Client: The target is a penicillinase repressor from an unclassified Lactobacillus: MKKLTNGEEEVMIVLWESDKPLSSKGIVDVDTSLKQTVVQSVLRRLLKKGFIKTSGIAYSGPSITREYEPLISEEDYFSNIIPKSALKKVVNNFITNDENEEDLKELYQIFKDKLIEKDQSK

My starting design is a 69-residue minibinder: SLREVLERLADKYQRQAAAALERVRRAQRRAGEEPSEERREAVRRARREFRRIALKWQGVLDALEALSQ

Where does it sit?

Consultant: Its first helix meets the target's acidic E17, E74, E75 and D76 and crosses F78 and S79. Its second covers the target's largely hydrophobic stretch from L87 to I95. Every structure and binding outcome here comes from computation, with nothing measured.

Client: True or false: E22D strengthens binding.

Consultant: False; predicted binding gets much weaker. E22, in the first helix, lies against the target's F78 and hydrogen-bonds to its Y108. The mutant has no reliable placement. Aspartate keeps the charge but may be too short to reach.

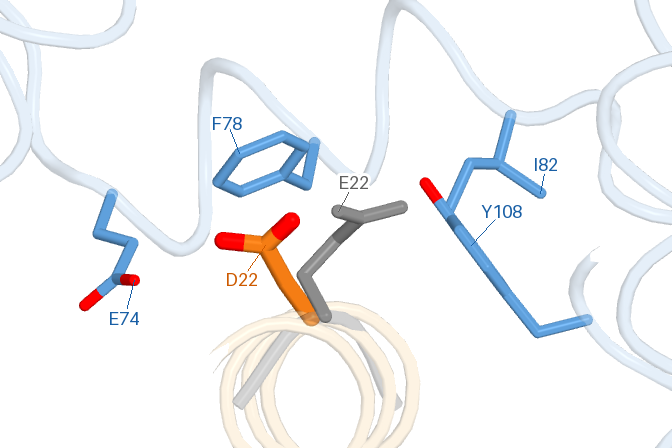
E22D overlaid on the parent's pose near target F78 and Y108, with the old side chain gray, the new orange and target residues blue. Throughout, dashed lines are the polar contacts of just the one model drawn; the text goes by what most predictions agree on, which may be fewer bonds.

Client: True or false: Q14E+A19R+E22Y+R39Q makes a weaker binder.

Consultant: True, it is predicted to be far weaker, with no dependable pose. The substitutions alter Q14 by the target's K84, A19 by its E74 and E75, and E22 by its Y108; R39 has no steady contact. The added bulk may crowd the first helix, but no culprit is isolated.

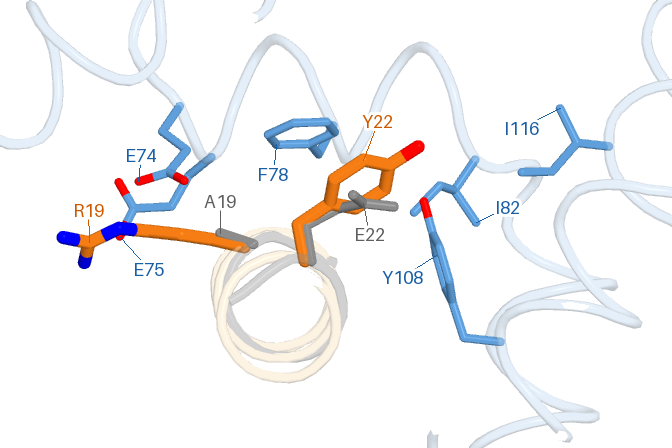
E22Y and A19R overlaid near target E74, E75, F78 and Y108.

Client: Your verdict on R26S: tighter, looser or the same?

Consultant: Looser, by prediction. R26 touches the target's I13 and forms salt bridges with its E17 and E74. The mutant's pose is uncertain, but a short, neutral serine could hardly span two carboxylates.

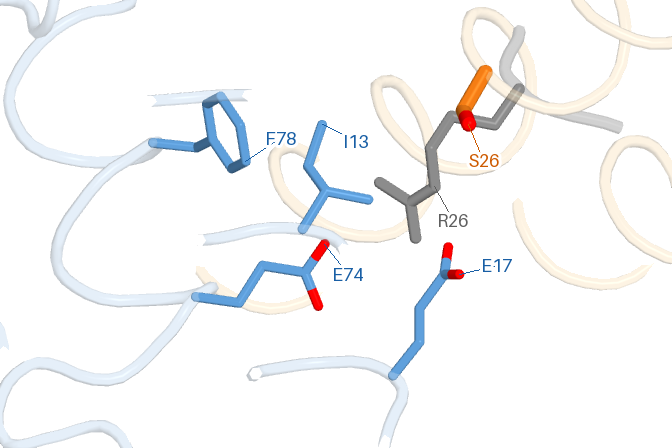
R26S near target I13, E17 and E74.

Client: Is A18L stronger or weaker than the parent sequence?

Consultant: Much weaker, as modelled, and it finds no clear position. A18 sits against the target's F78 and S79, where there is probably room for little beyond a methyl group.

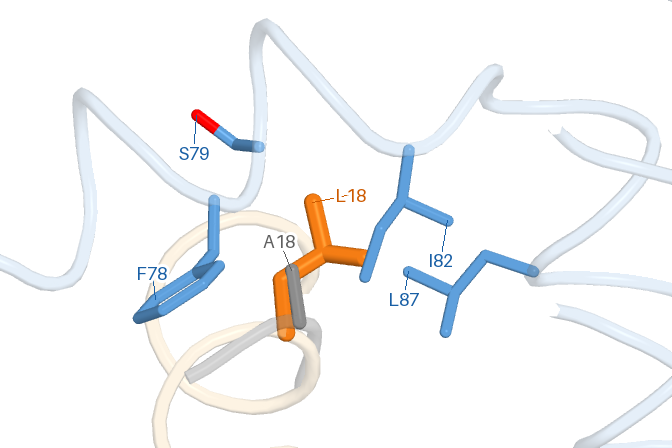
A18L overlaid near target F78, S79, I82 and L87.

Client: True or false: A17P improves binding.

Consultant: False; expected binding weakens, and the pose is unresolved. A17 only grazes the target's L87, so the likelier cost is structural: proline lacks the backbone hydrogen that the first helix needs.

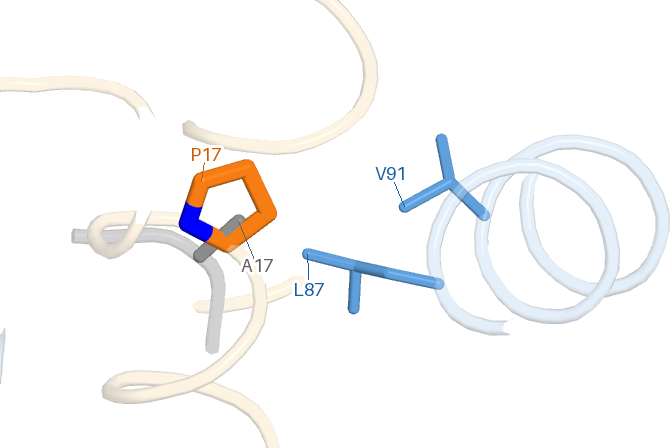
A17P overlaid near target L87 and V91.

Client: True or false: R15Q+Q16R+A18K+R51E weakens binding.

Consultant: True, the predicted drop is large, leaving no trustworthy pose. R15 and R51 form salt bridges with the target's D76 and D98, and neither replacement can. Lysine also enlarges position 18, while Q16 merely brushes the target's E75. Several losses may add up.

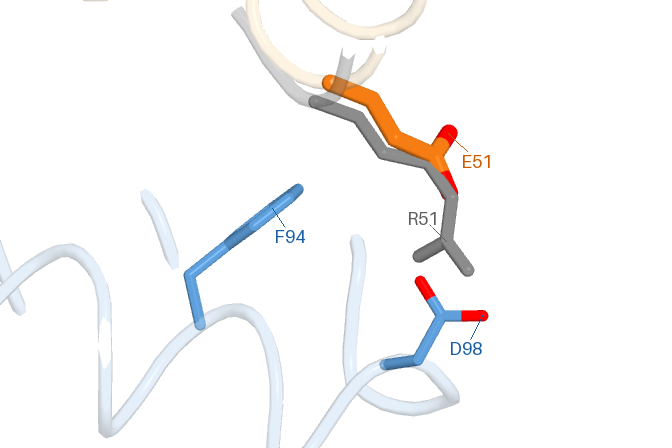
R51E overlaid near target F94 and D98.

Client: Tighter, looser or the same for A18T?

Consultant: Far looser in the prediction, again without a settled pose. Even threonine seems too large against the target's F78 and S79, and its branching suits a helix less well than alanine.

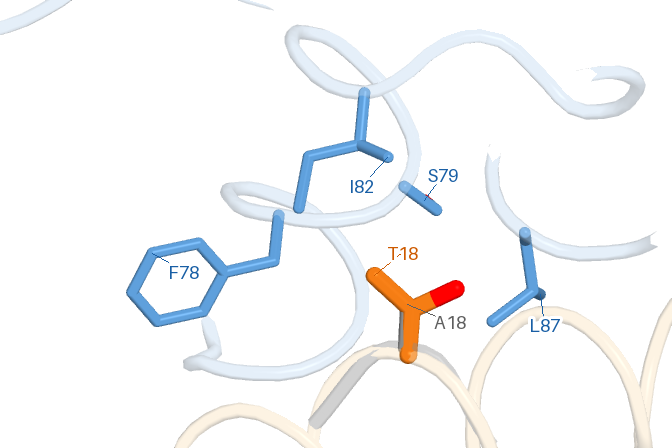
A18T near target F78, S79, I82 and L87.

Client: Is A19S+E22L+R23M+F50Y stronger or weaker?

Consultant: Much weaker, as computed, with no reliable placement. The substitutions remove the side chains that bond to the target's Y108 and E74, and add hydroxyls at position 19 and at F50, which rests on the target's nonpolar V91 and F94. Their effects cannot be separated.

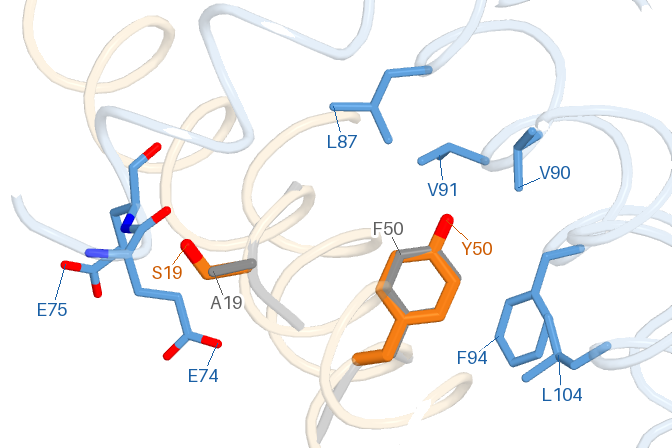
F50Y and A19S overlaid near target E74, E75, V91 and F94.

Client: True or false: W57Y strengthens binding.

Consultant: True, predicted binding improves greatly, and this becomes the parent sequence. In the second helix, W57 contacts the target's K84, L87, K88 and V91. Tyrosine keeps all but K84, and the binder's A17 now rests against L87. The smaller ring may let both helices seat better.

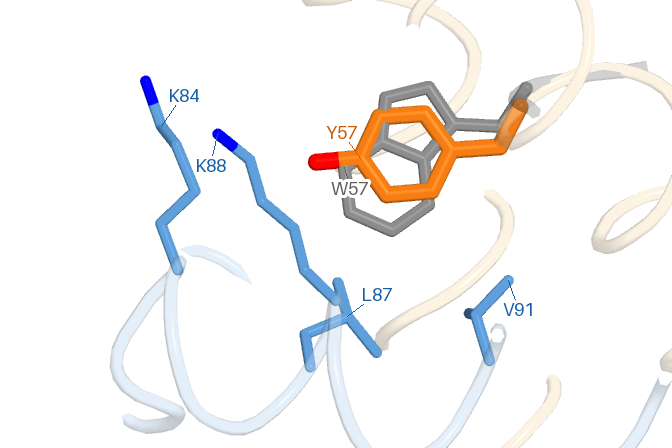
W57Y near target K84, L87, K88 and V91.

Client: True or false: A17L+A19R+E22Y+Y57W makes it weaker.

Consultant: True, far weaker by prediction, with no clear pose. It restores the less favored tryptophan and enlarges three first-helix residues: A17 by the target's L87, A19 by its E74 and E75, and E22, now by its F78 and I82. Crowding is plausible.

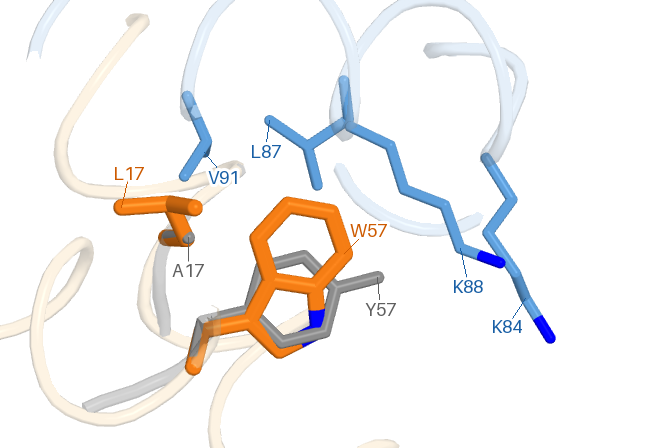
Y57W and A17L overlaid near target K84, L87, K88 and V91.

Client: What is the verdict on A19M+A54M+Q58T+L61Y?

Consultant: Much looser, as modelled, and its position is undetermined. In the parent sequence, A54 meets the target's V91 and I95, Q58 its I95, and L61 its K88. Methionines at the two alanine contacts could hold the surfaces apart, though neither appears alone.

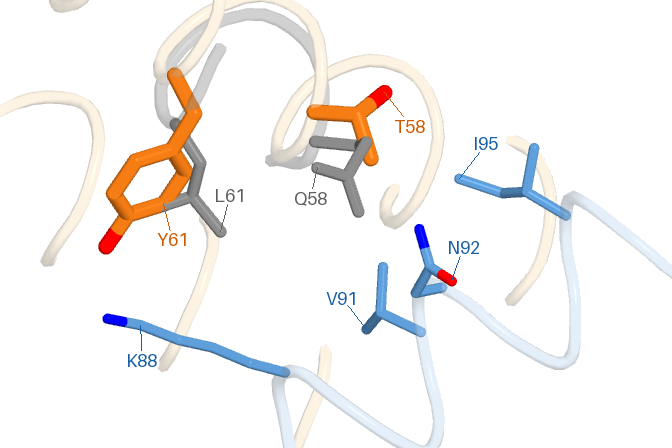
Q58T and L61Y overlaid near target K88, V91, N92 and I95.

Client: Is Q14L stronger or weaker than the parent sequence?

Consultant: Far weaker in the prediction. Leucine keeps glutamine's contact with the target's K84 and adds L87 and K88, while the binder's D11 gains a salt bridge and A18 reaches L87. But the binder's R15, A17 and A54 lose the target's E75, L87 and V91, respectively. Local gains may be unseating the rest.

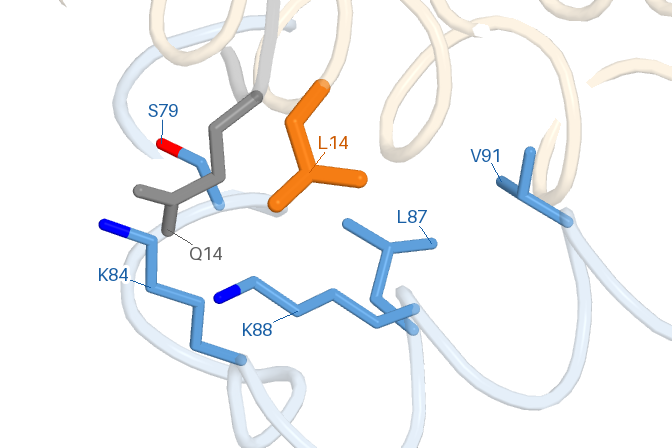
Q14L near target S79, K84, L87 and K88.

Client: True or false: E22M tightens binding.

Consultant: True, expected binding improves, and M22 is carried forward. Both side chains touch the target's F78 and I82, and the glutamate no longer bonds to Y108 in this parent sequence. Methionine presumably offers similar reach without placing a charge against hydrophobic residues.

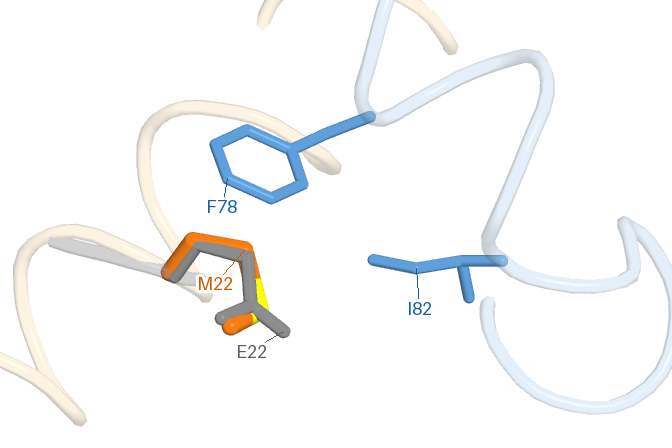
E22M near target F78 and I82.

Client: True or false: K12E+L21V+R25I+Q28E weakens binding.

Consultant: False, it is predicted to be stronger, and all four enter the parent sequence. Position 21 trades the target's V90 for its L107 and F111. Positions 25 and 28 had no steady partners; now I25 meets the target's Y108 and F111, and E28 its L104. Position 12 stays uninvolved. Broader hydrophobic coverage may explain the gain, but the credit is shared.

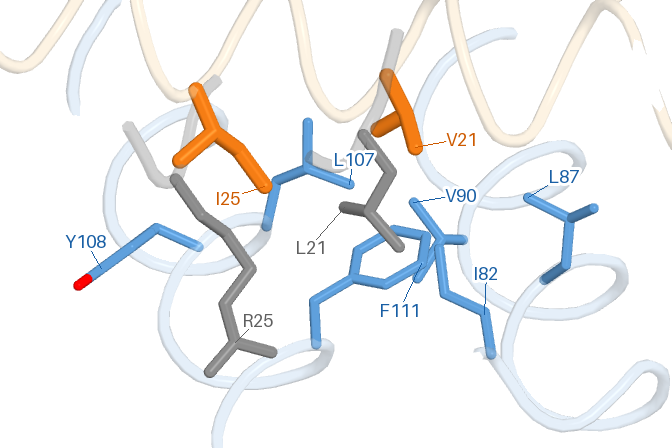
L21V and R25I near target V90, L107, Y108 and F111.

Client: Tighter, looser or the same for M22L?

Consultant: Much looser, as computed. Leucine keeps the target's F78 but swaps its I82 for F111, and the binder's D11 and Q14 gain contacts with the target's K84 and L87. Those shifts hardly explain so large a drop, though this spot may need a long, unbranched chain.

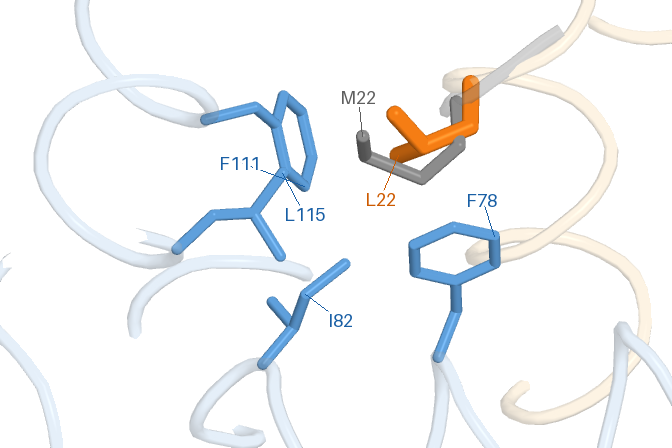
M22L near target F78, I82 and F111.

Client: Is A17I+R23N+I25Y+L61D stronger or weaker?

Consultant: Far weaker by prediction. Position 17 moves from the target's L87 to its V91, position 23 loses its salt bridge to E74, and position 25 keeps Y108 but loses F111. The binder's Q14 loses a hydrogen bond to the target's S79 backbone, and F50 and Y57 each lose a hydrophobic contact. D61's new salt bridge to the target's K88 apparently cannot compensate.

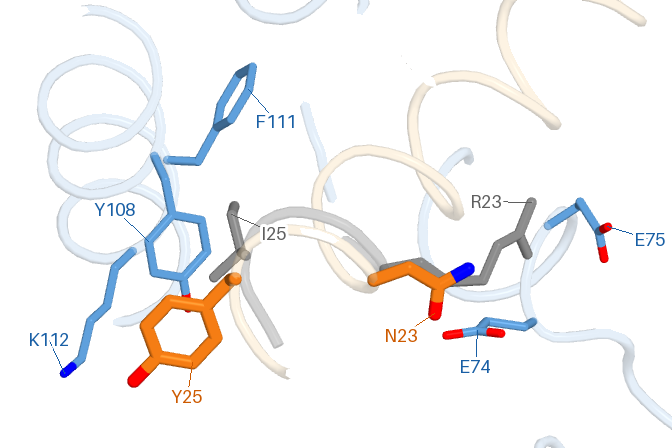
I25Y and R23N near target E74, Y108 and F111.

Client: True or false: I25M strengthens binding.

Consultant: False; predicted binding is essentially unchanged, so I25 stays. Methionine retains the target's Y108 and exchanges F111 for K112, suggesting some latitude among nonpolar chains here.

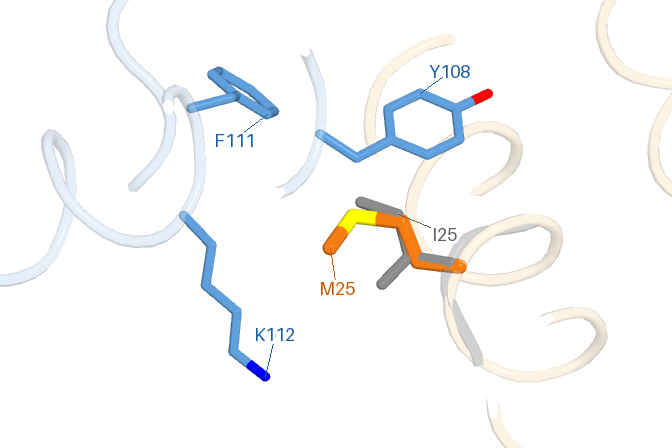
I25M near target Y108, F111 and K112.

Client: True or false: Q16V+A18R+F50L+L55Y makes a weaker binder.

Consultant: True, much weaker as modelled, with no dependable pose. Q16 is peripheral, but F50 loses its ring against the target's V91 and F94, and L55 grows beside its I95. Arginine at 18 fits the earlier pattern of crowding, without being isolated here.

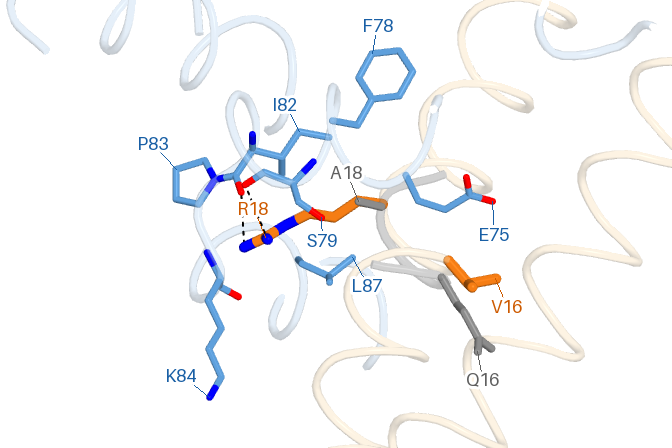
A18R and Q16V near target E75, F78, S79 and I82.

Client: Your verdict on A17N?

Consultant: Looser, in the prediction. Asparagine keeps the target's L87 and adds V91, and the binder's Q14 also reaches L87. Yet a polar amide probably suits those nonpolar neighbors poorly, and it favors a helix less than alanine.

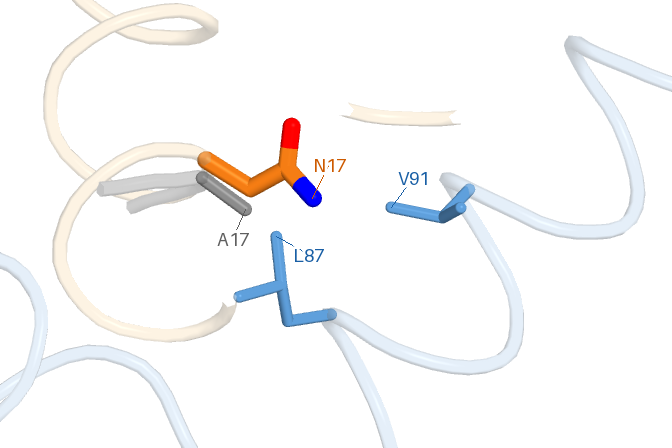
A17N near target L87 and V91.

Client: Which design is best overall?

Consultant: The one carrying K12E+L21V+E22M+R25I+Q28E+W57Y, with a confidently modelled interface and predicted binding far above the start: SLREVLERLADEYQRQAAAAVMRVIRAERRAGEEPSEERREAVRRARREFRRIALKYQGVLDALEALSQ

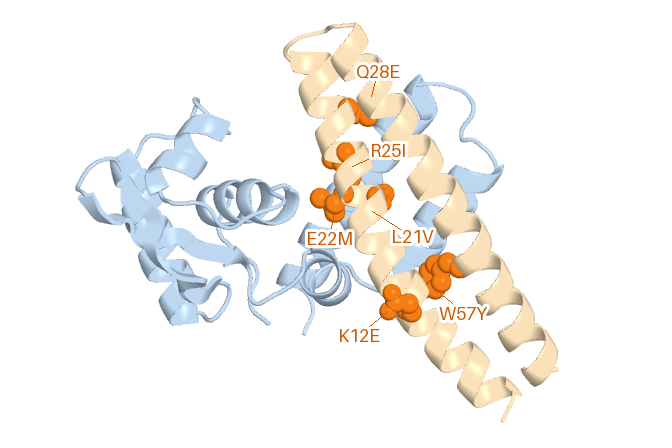
The final complex, target pale blue and binder pale orange, with side chains that differ from the start as orange spheres.

Client: What does this target want from a binder?

Consultant: The predictions favor a close-fitting hydrophobic center edged by charge. On the first helix, that means alanine at 18 against the target's F78 and S79, alanine at 17 by its L87, and methionine at 22 over its F78 and I82. V21 and I25, adopted as part of a group, cover its L107, Y108 and F111, with methionine about equal at 25.

On the second helix, they favor tyrosine over tryptophan at 57, against the target's L87, K88 and V91. The binder's F50, A54 and L55 cover V91, F94 and I95, though they change only in groups.

At the edges, they favor glutamine at 14 and arginine at 26, which bridges the target's E17 and E74. The binder's R15, R23, R30 and R51 also pair with target acids, with less direct evidence of their worth.

They count against anything larger at 18, proline or asparagine at 17, aspartate or leucine at 22, and leucine at 14, where extra local contacts come with losses elsewhere.